# Fitting a helical minibinder to CheW

How do you make helices grip a surface built largely from strands and loops? On the chemotaxis protein CheW, the site we are considering mixed greasy side chains with charged ones and with exposed backbone. A helix spends most of its own backbone hydrogen bonds internally, so our 90-residue minibinder had to meet that mixture mainly with side chains. Every structure here was predicted, and every effect on binding was computed from those models rather than measured.

The target: MYSKMEALSLRDDMGDKTAIAGQNTLQLIAFSIGEQTYGVEITTVREIRAWNGATPLPNTREFVRGVINLRGTIVPIFDLRARFGDGQTSPTKNHVVVVMSVGDKWVGILVDAVSDILTVSRDDIHNVPEGNSIDTELLNGIVTHDSRMVGLIDLHAVVVGAKMDG

The starting binder: SEEEVEKEAKKELAELLLENLEALKKAGYSDVGIAFELLKVALKWFLKYLYGGDPNADIYFDVFWEFVEIIKKYKGNAKKLKEKIEEVKQ

Predicted structure:
């Protein structure tokens, strides 16, 4: 009931019918780490669930929280905050794991919250500005949505270096 | 049962999406704009169960995802999209 009323109110607040044609667009699942917003293409997502712990793995870097058993599939979980070098997350049940496909494997990222689906034009995706090499390596690009920057996560890059080098 | 939870979840989300579809049409949204707004409605519906700690959150995600696939498939055709959502509700 109230969700229907809120959707109608949202509709009125968003009276501008964005004229983005259906061509050449993509939909992003948006999520946050602190005040930063990131996104992944919705088509890569396989599961979104609350954090409920992970089984630690030996010989892995600090940004690897471990693995979970997702319906019989073993999925490694990466602490995205730690991967960006911002320290390890202190996760609670309010934190979220987003599971995605990377090649033929499933990978989970631990994030603070999932918030929205954004529709963006592929033409609005730009290279990461120079200045921080880790951002350059972990992002496929950036897009501005409603005057806020959204970093597009490169999941292939996120998983690099997960094993402790012998 | 999980089958009963899934069936009721599909009915609930379908009803929500249909109501919002009609409201958006009345407000003058394009067919593509309607589809994009319905994706947001579906996510918000799922996040309610996720953040509420519902033990069936995995089932609600599967229902959410089914409608995401439908909405994306028919995003340029709100009439067809409405028909497909009604089929799932049944």
């Amino acid at each position: 009931m109230y969700s229907k009323m809120e959707a109608l109110s949202l509709r009125d607040d968003m009276g501008d019918k964005t004229a983005i044609a259906g061509q050449n667009t993509l939909q992003l699942i948006a999520f946050s780490i602190g005040e930063q917003t990131y996104g992944v293409e919705i088509t890569t997502v396989r599961e979104i669930r609350a954090w409920n712990g992970a089984t630690p793995l030996p010989n892995t870097r600090e940004f690897v929280r471990g693995v979970i058993n997702l319906r019989g599939t073993i999925v490694p979980i990466f602490d995205l905050r730690a991967r960006f070098g911002d320290g390890q997350t202190s996760p609670t049940k309010n934190h979220v794991v987003v599971v995605m496909s990377v090649g033929d494997k499933w990978v989970g990222i631990l994030v603070d919250a999932v918030s929205d689906i954004l529709t963006v034009s592929r033409d609005d995706i730009h290279n990461v500005p120079e200045g921080n090499s880790i951002d350059t390596e972990l992002l496929n690009g950036i897009v501005t949505h409603d005057s806020r920057m959204v970093g597009l996560i490169d999941l292939h890059a996120v998983v690099v270096g997960a094993k402790m080098d012998g | 049962s999980e089958e009963e939870v899934e069936k009721e979840a599909k009915k609930e989300l379908a009803e929500l999406l249909l109501e919002n579809l009609e409201a958006l049409k009345k407000a003058g949204y394009s067919d593509v704009g309607i589809a994009f707004e319905l994706l947001k409605v579906a996510l918000k519906w799922f996040l309610k169960y996720l953040y509420g700690g519902d033990p069936n959150a995995d089932i609600y995600f599967d229902v959410f995802w089914e409608f995401v696939e439908i909405i994306k498939k028919y995003k340029g055709n709100a009439k067809k999209l409405k028909e497909k959502i009604e089929e799932v509700k049944q």

At the outset, the binder's helix 2 lay along the target's strand from V114 to I117, and helix 3 covered the target's I42 to I48. Helix 1 and the following loop met the target's N-terminal segment. At each step, a script mutated the binder, and the variant was compared with the running best.

## The rim and the strand face

Step 1, K48L, made no appreciable difference to predicted binding. The binder's lysine had no lasting partner, and the leucine found the target's Y2. Leucine against an aromatic ring is reasonable chemistry, but a contact near the tip of a chain may be worth little. The starting design remained the running best.

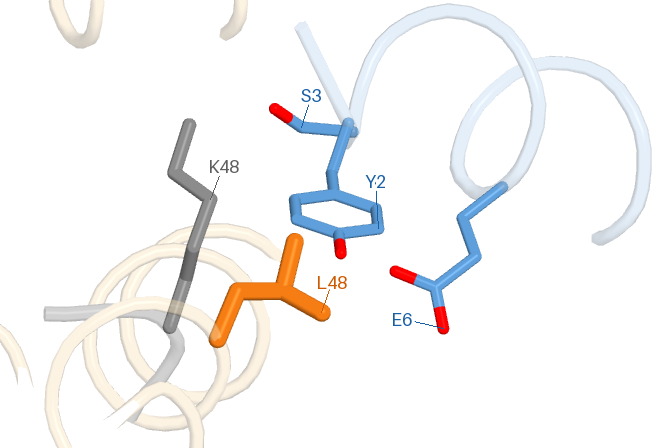
K48L near the target's Y2, S3 and E6, with the old side chain in gray, the new one in orange and target residues in blue. Only one of the repeated predictions is pictured each time, with dashes for its possible hydrogen bonds; only those that persist from model to model count as bonds in the text.

Step 2, F61L, brought a large predicted loss. The phenylalanine, on helix 3, had rested against the target's R46, E47 and I48; with leucine, the binder could not be placed reliably. Both residues are hydrophobic, so I would infer that the size and flat face of the ring mattered.

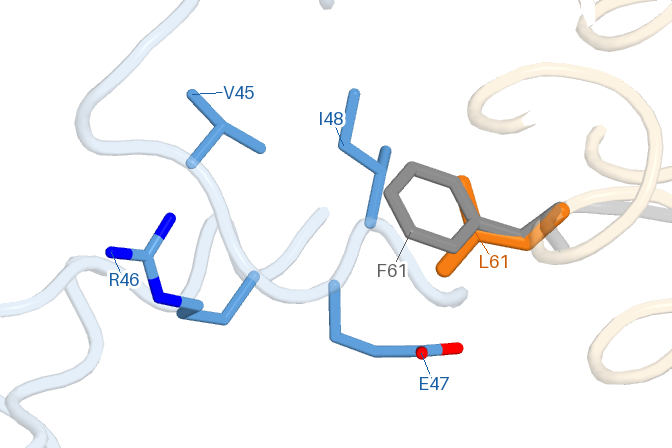
F61L, laid onto the earlier pose, beside the target's V45, R46, E47 and I48.

In step 3, L43E, F46P, L47I and D58E together made the modelled interface deteriorate sharply. The binder's L43 had covered the target's V114, D116 and I117, its F46 had met I48, and its L47 had lain against V114 and S115. Its D58 was marginal. No trustworthy pose remained. A glutamate facing the target's D116 and a proline inside helix 2 are both plausible culprits, but we cannot separate them from the other changes.

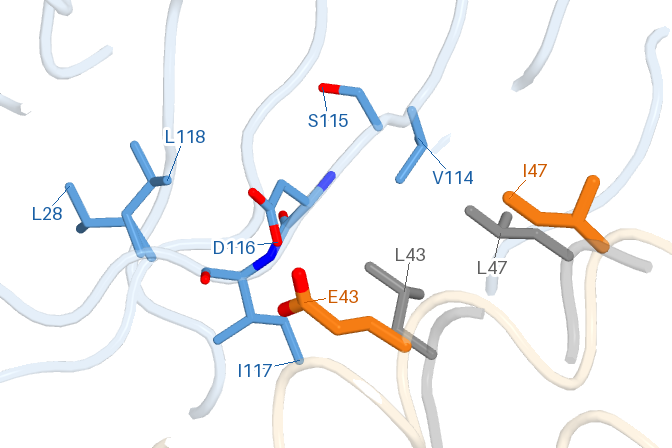
L43E and L47I, laid onto the earlier pose, along the target's V114 to L118.

Step 4, E19W, was predicted to impair binding. On helix 1, a glutamate with no regular target contact became a tryptophan leaning on the target's K4. Rings often sit well against a lysine's carbon chain, so this contact does not explain the loss. We still had the starting design as the running best.

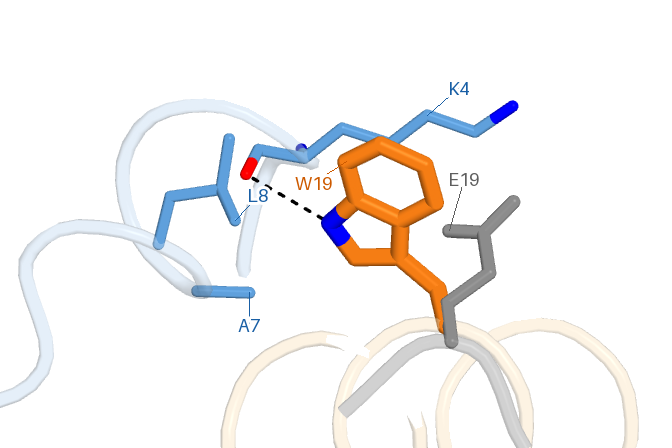
E19W beside the target's K4, A7 and L8.

## Helices 2 and 3 and their connections to the site

Step 5, K72L, gave a predicted gain and became the running best. Both the lysine and the leucine, on helix 3, only grazed the target's Q27, I42 and T43. Perhaps an uncharged side chain was more comfortable beside that isoleucine, but the contacts themselves offered no explanation.

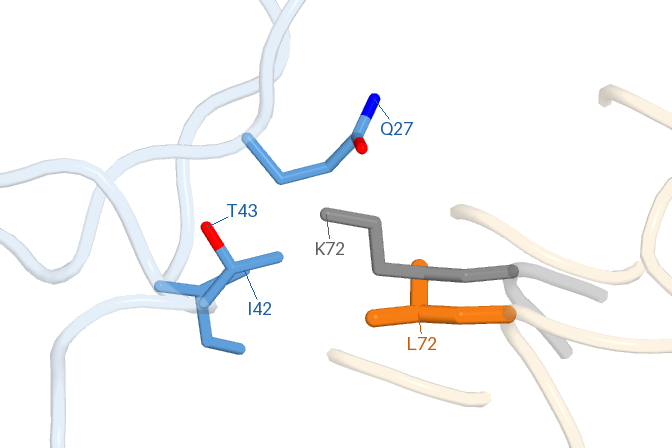
K72L near the target's Q27, I42 and T43.

Step 6, L50V, was predicted to be very harmful. Leucine on helix 2 had reached the target's R49, A50 and V96, whereas valine kept R49 and A50 but fell short of V96. Elsewhere, the binder's F61 picked up the target's V45, but its L47 left the target's S115 and its K40 lost a hydrogen bond to the target's I117 backbone. Valine is shorter and less suited to a helix, and either property could have loosened the fit.

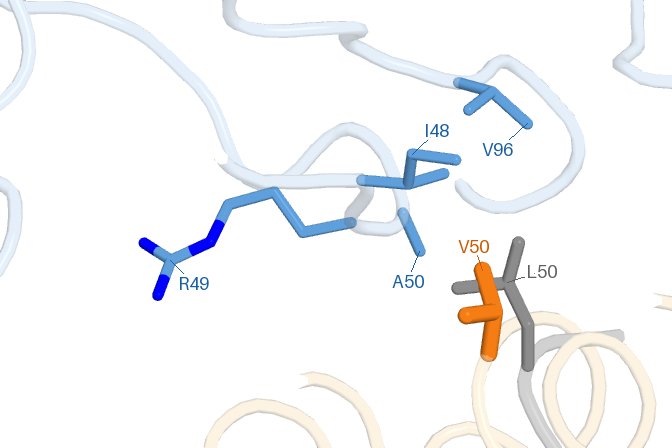
L50V facing the target's I48, R49, A50 and V96.

Step 7 combined K40H, L43T, D58W and W65V, for a large predicted loss. Histidine made a hydrogen bond to the target's D116, replacing lysine's salt bridge there and its bond to the I117 backbone. Threonine kept D116 but lost the target's V114 and I117. The new tryptophan lay against the target's E47 and R71, while valine gave up the old tryptophan's hold on I42 and V45. The pose also shifted. Reduced nonpolar coverage may have contributed, though no single mutation can be blamed.

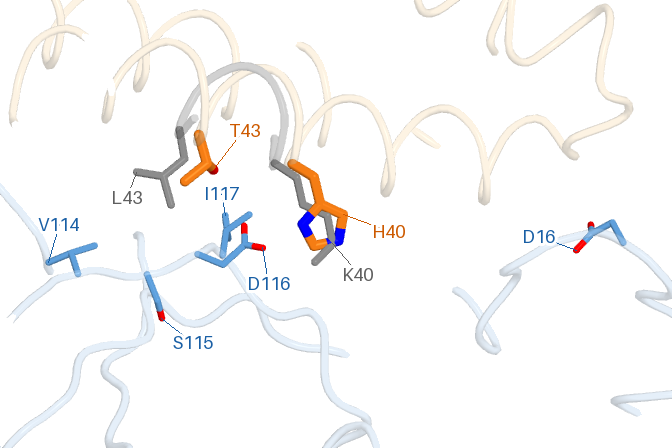
L43T and K40H beside the target's D16 and V114 to I117.

With S30Q, G33K, K40T and V68W in step 8, the modelled interface again deteriorated badly. Previously, the binder's S30 had bonded backbone to backbone with the target's K17, and G33 had sat just within reach of A19. The binder's K40 had engaged the target's D116 and I117, and V68 had touched I42. The variant had no dependable placement. Large side chains replacing glycine and valine may have crowded the interface, but that is a guess.

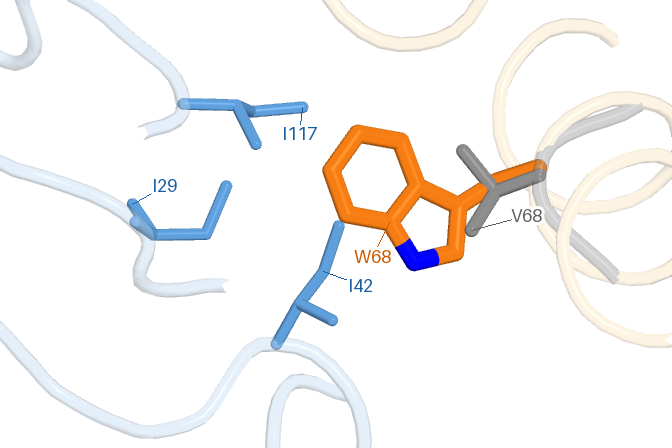
V68W, laid onto the earlier pose, near the target's I29, I42 and I117.

Step 9, with A27K, F36D, L50F and W65M, was predicted to be harmless overall. The new lysine had no steady partner. Aspartate lost phenylalanine's contact with the target's Q27 but hydrogen-bonded to T119, and methionine only brushed the target's I42 and V45. At binder position 50, phenylalanine kept all of leucine's partners and added the target's I48. That fits the idea that this position needed reach, although gains and losses may have cancelled. The running best still carried only K72L.

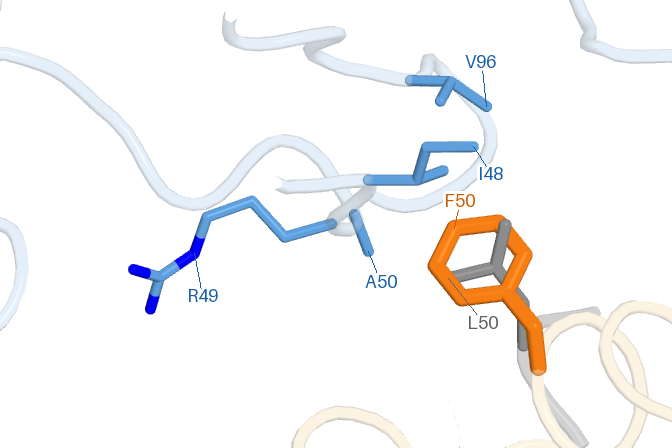
L50F against the target's I48, R49, A50 and V96.

Step 10, with G28P, V32T, F46Q and D58P, was predicted to impair binding severely. Loop position 28 and position 32 made only glancing contacts. Glutamine scarcely reached the target's I48, which phenylalanine had covered, and P58 lacked aspartate's backbone hydrogen bond to the target's R71. The binder's K40 also lost its polar links to the target's D116 and I117. The missing ring or the backbone constraints of proline could each have contributed.

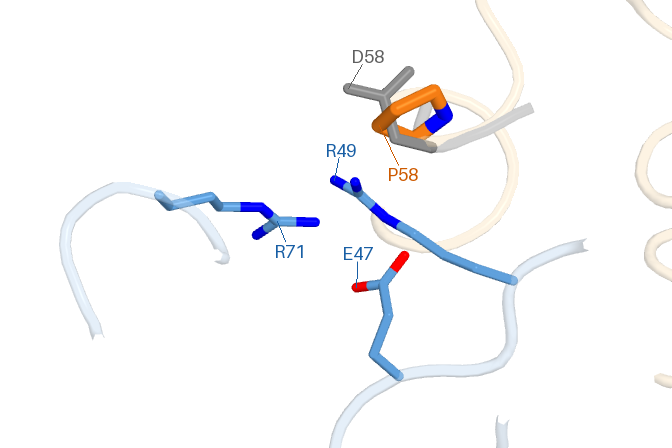
D58P near the target's E47, R49 and R71.

## Around the target's Q27 and N-terminal segment

In step 11, L39N improved the modelled interface and joined K72L in the running best. Leucine on helix 2 had leaned on the target's I117; asparagine instead hydrogen-bonded to the target's Q27. The binder's F36 gained contact with the target's T25 and a backbone hydrogen bond to Q27. Meanwhile, the binder's K40 traded its salt bridge with the target's D116 and its backbone bond for simple packing against I117. Amides can both donate and accept hydrogen bonds, so pairing asparagine with glutamine plausibly outweighed what was surrendered.

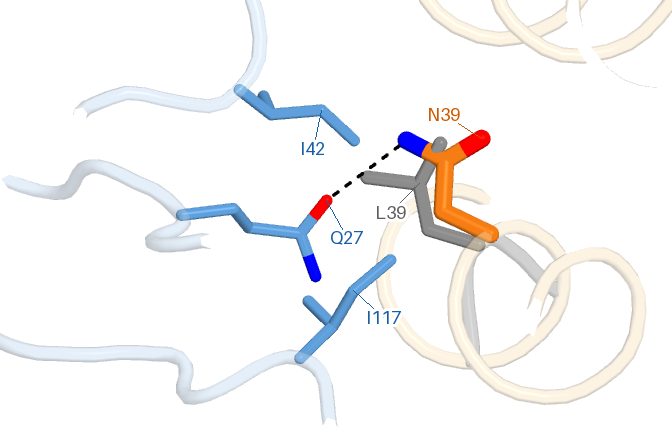
L39N among the target's Q27, I42 and I117.

Step 12, A27K alone, left predicted binding essentially unchanged and was not kept. In this background, neither side chain at this helix 1 position held on to the target, so the added charge presumably faced water.

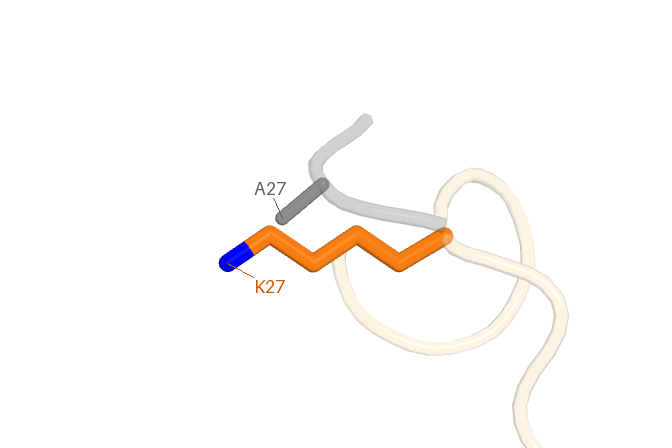
A27K, with no target residue close enough to draw.

Step 13, E37I, produced a predicted loss. Glutamate on helix 2 had touched the target's L10, while isoleucine met A7, R11 and M14. Helix 1 also gained contacts with the target's Y2, K4 and A7. Notice that more contact did not mean a better design. The target's N-terminal partners varied between models, so this segment may have been an unreliable foothold.

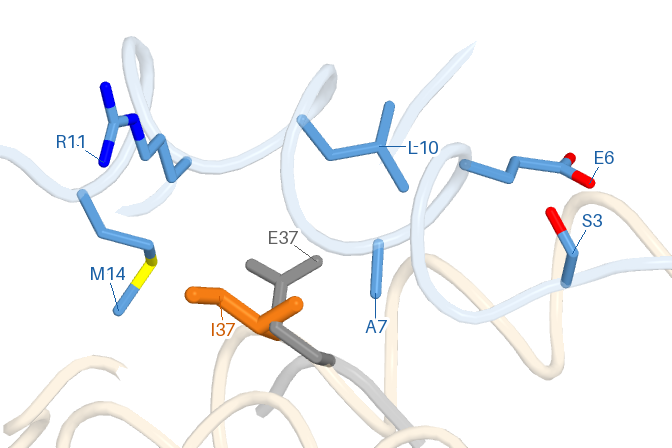
E37I near the target's A7, L10, R11 and M14.

Step 14, A23K, was predicted to be harmless. Neither alanine nor lysine at this helix 1 position engaged the target consistently, and the running best stayed as it was.

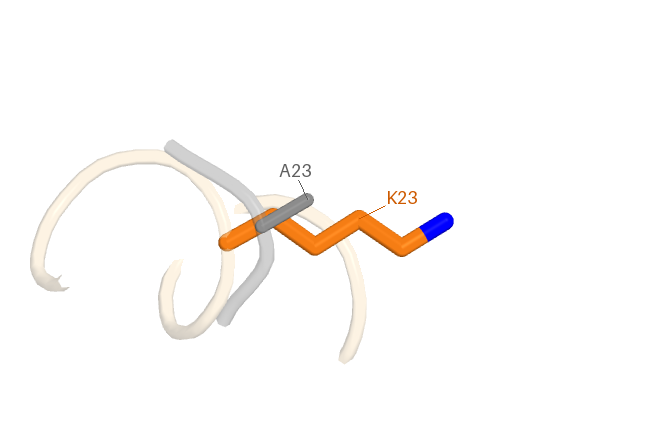
A23K, with no target residue near enough to be shown.

Step 15 combined L24A, A27K, W65M and K89A, and was predicted to be helpful; all four entered the running best. Binder positions 24, 27 and 89 had no stable target contact before or after. Methionine merely skimmed the target's V45, where tryptophan had covered both I42 and V45. But the pose shifted: the binder's loop residue Y29 settled against the target's T18 and A19, and its S30 formed a backbone-to-backbone hydrogen bond with A19. That reseating may explain the gain, which belongs to the group, since A27K alone had been neutral and the others were not isolated.

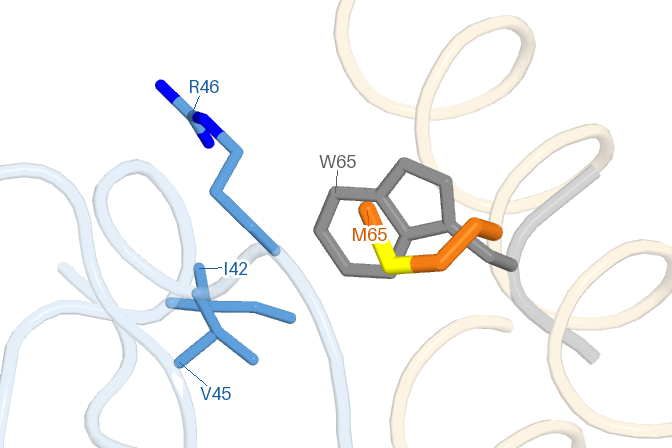
W65M beside the target's I42, V45 and R46.

## The target's strands at V114 and R46

Step 16, with L43M, L47P, Y51H and L72R, caused a large predicted loss. The binder's L43 and L47 had covered the target's V114 to I117, and L72 had been peripheral. The binder's Y51 had touched the target's V96 while hydrogen-bonding to the V114 backbone. No credible pose survived. Proline lacks the amide hydrogen a helix needs, making it a suspect, though the shorter histidine or the other mutations may also have mattered.

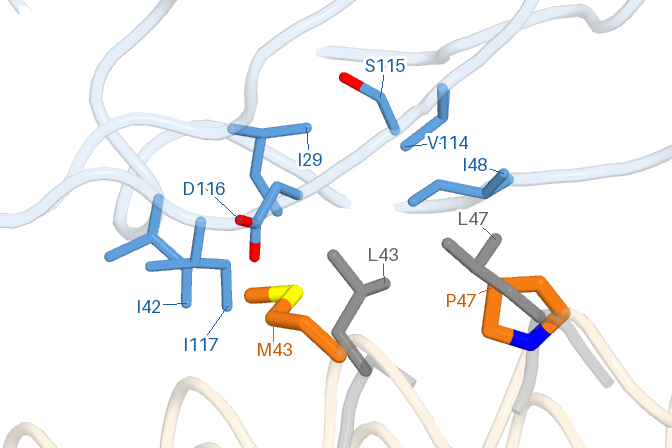
L43M and L47P, laid onto the earlier pose, near the target's I48 and V114 to I117.

Step 17, F61Y, was predicted to be harmful and was not kept. Tyrosine preserved the ring's contacts with the target's R46, E47 and I48, and added hydrogen bonds to the backbone of R46 and E47. Those bonds may not have repaid the cost of taking a hydroxyl out of water. Together with the leucine result, this suggested a preference for a plain aromatic ring.

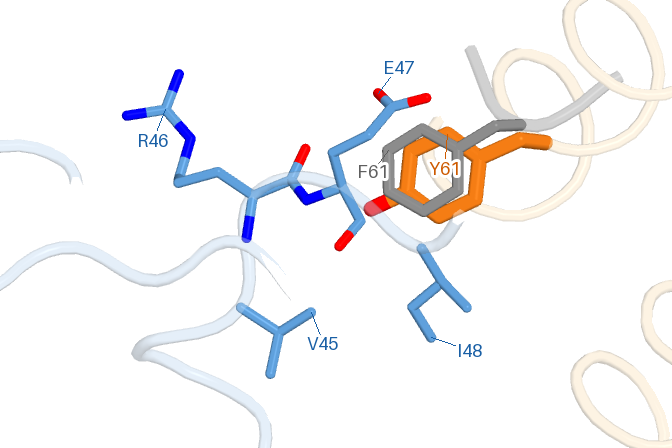
F61Y against the target's V45, R46, E47 and I48.

## The whole interface

The overall best was the design from step 15, carrying L24A, A27K, L39N, W65M, K72L and K89A. It showed a large predicted gain over the start, and its interface was modelled with confidence.

Its sequence: SEEEVEKEAKKELAELLLENLEAAKKKGYSDVGIAFELNKVALKWFLKYLYGGDPNADIYFDVFMEFVEIILKYKGNAKKLKEKIEEVAQ

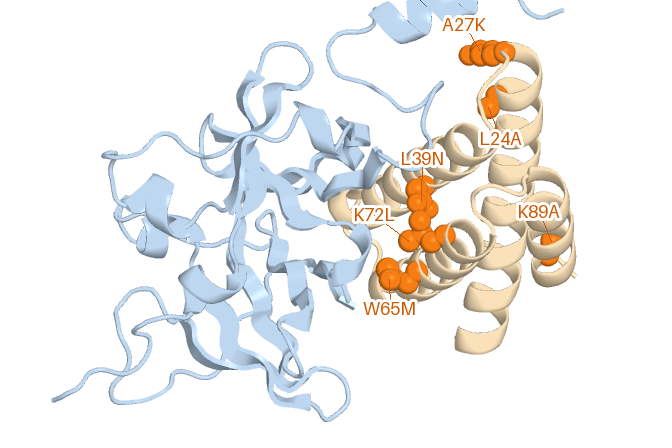
The final complex, with the target in pale blue, the binder in pale orange and side chains that differ from the start as orange spheres.

So what did CheW want? The clearest predicted preferences were for phenylalanine at binder position 61, over the target's R46 to I48, and for a hydrophobic side chain with at least leucine's reach at position 50, by the target's R49 and A50. The models also favored keeping the binder's L43, F46, L47 and Y51 against the target's I48, V96 and V114 to I117, although these were only changed in groups.

Around that core, the predictions favored asparagine at binder position 39, paired with the target's Q27, and leucine over lysine at 72. The best model also seated the binder's Y29 and S30 against the target's T18 to A21, and paired the binder's D62 with the target's R71. It did without both the tryptophan at 65 and the salt bridge from K40.

The predictions argued against shrinking the side chains at binder positions 50 and 61, adding a hydroxyl at 61, or chasing the target's N-terminal segment with extra hydrophobic residues. More tentatively, they favored keeping prolines out of the contact helices and keeping the core nonpolar.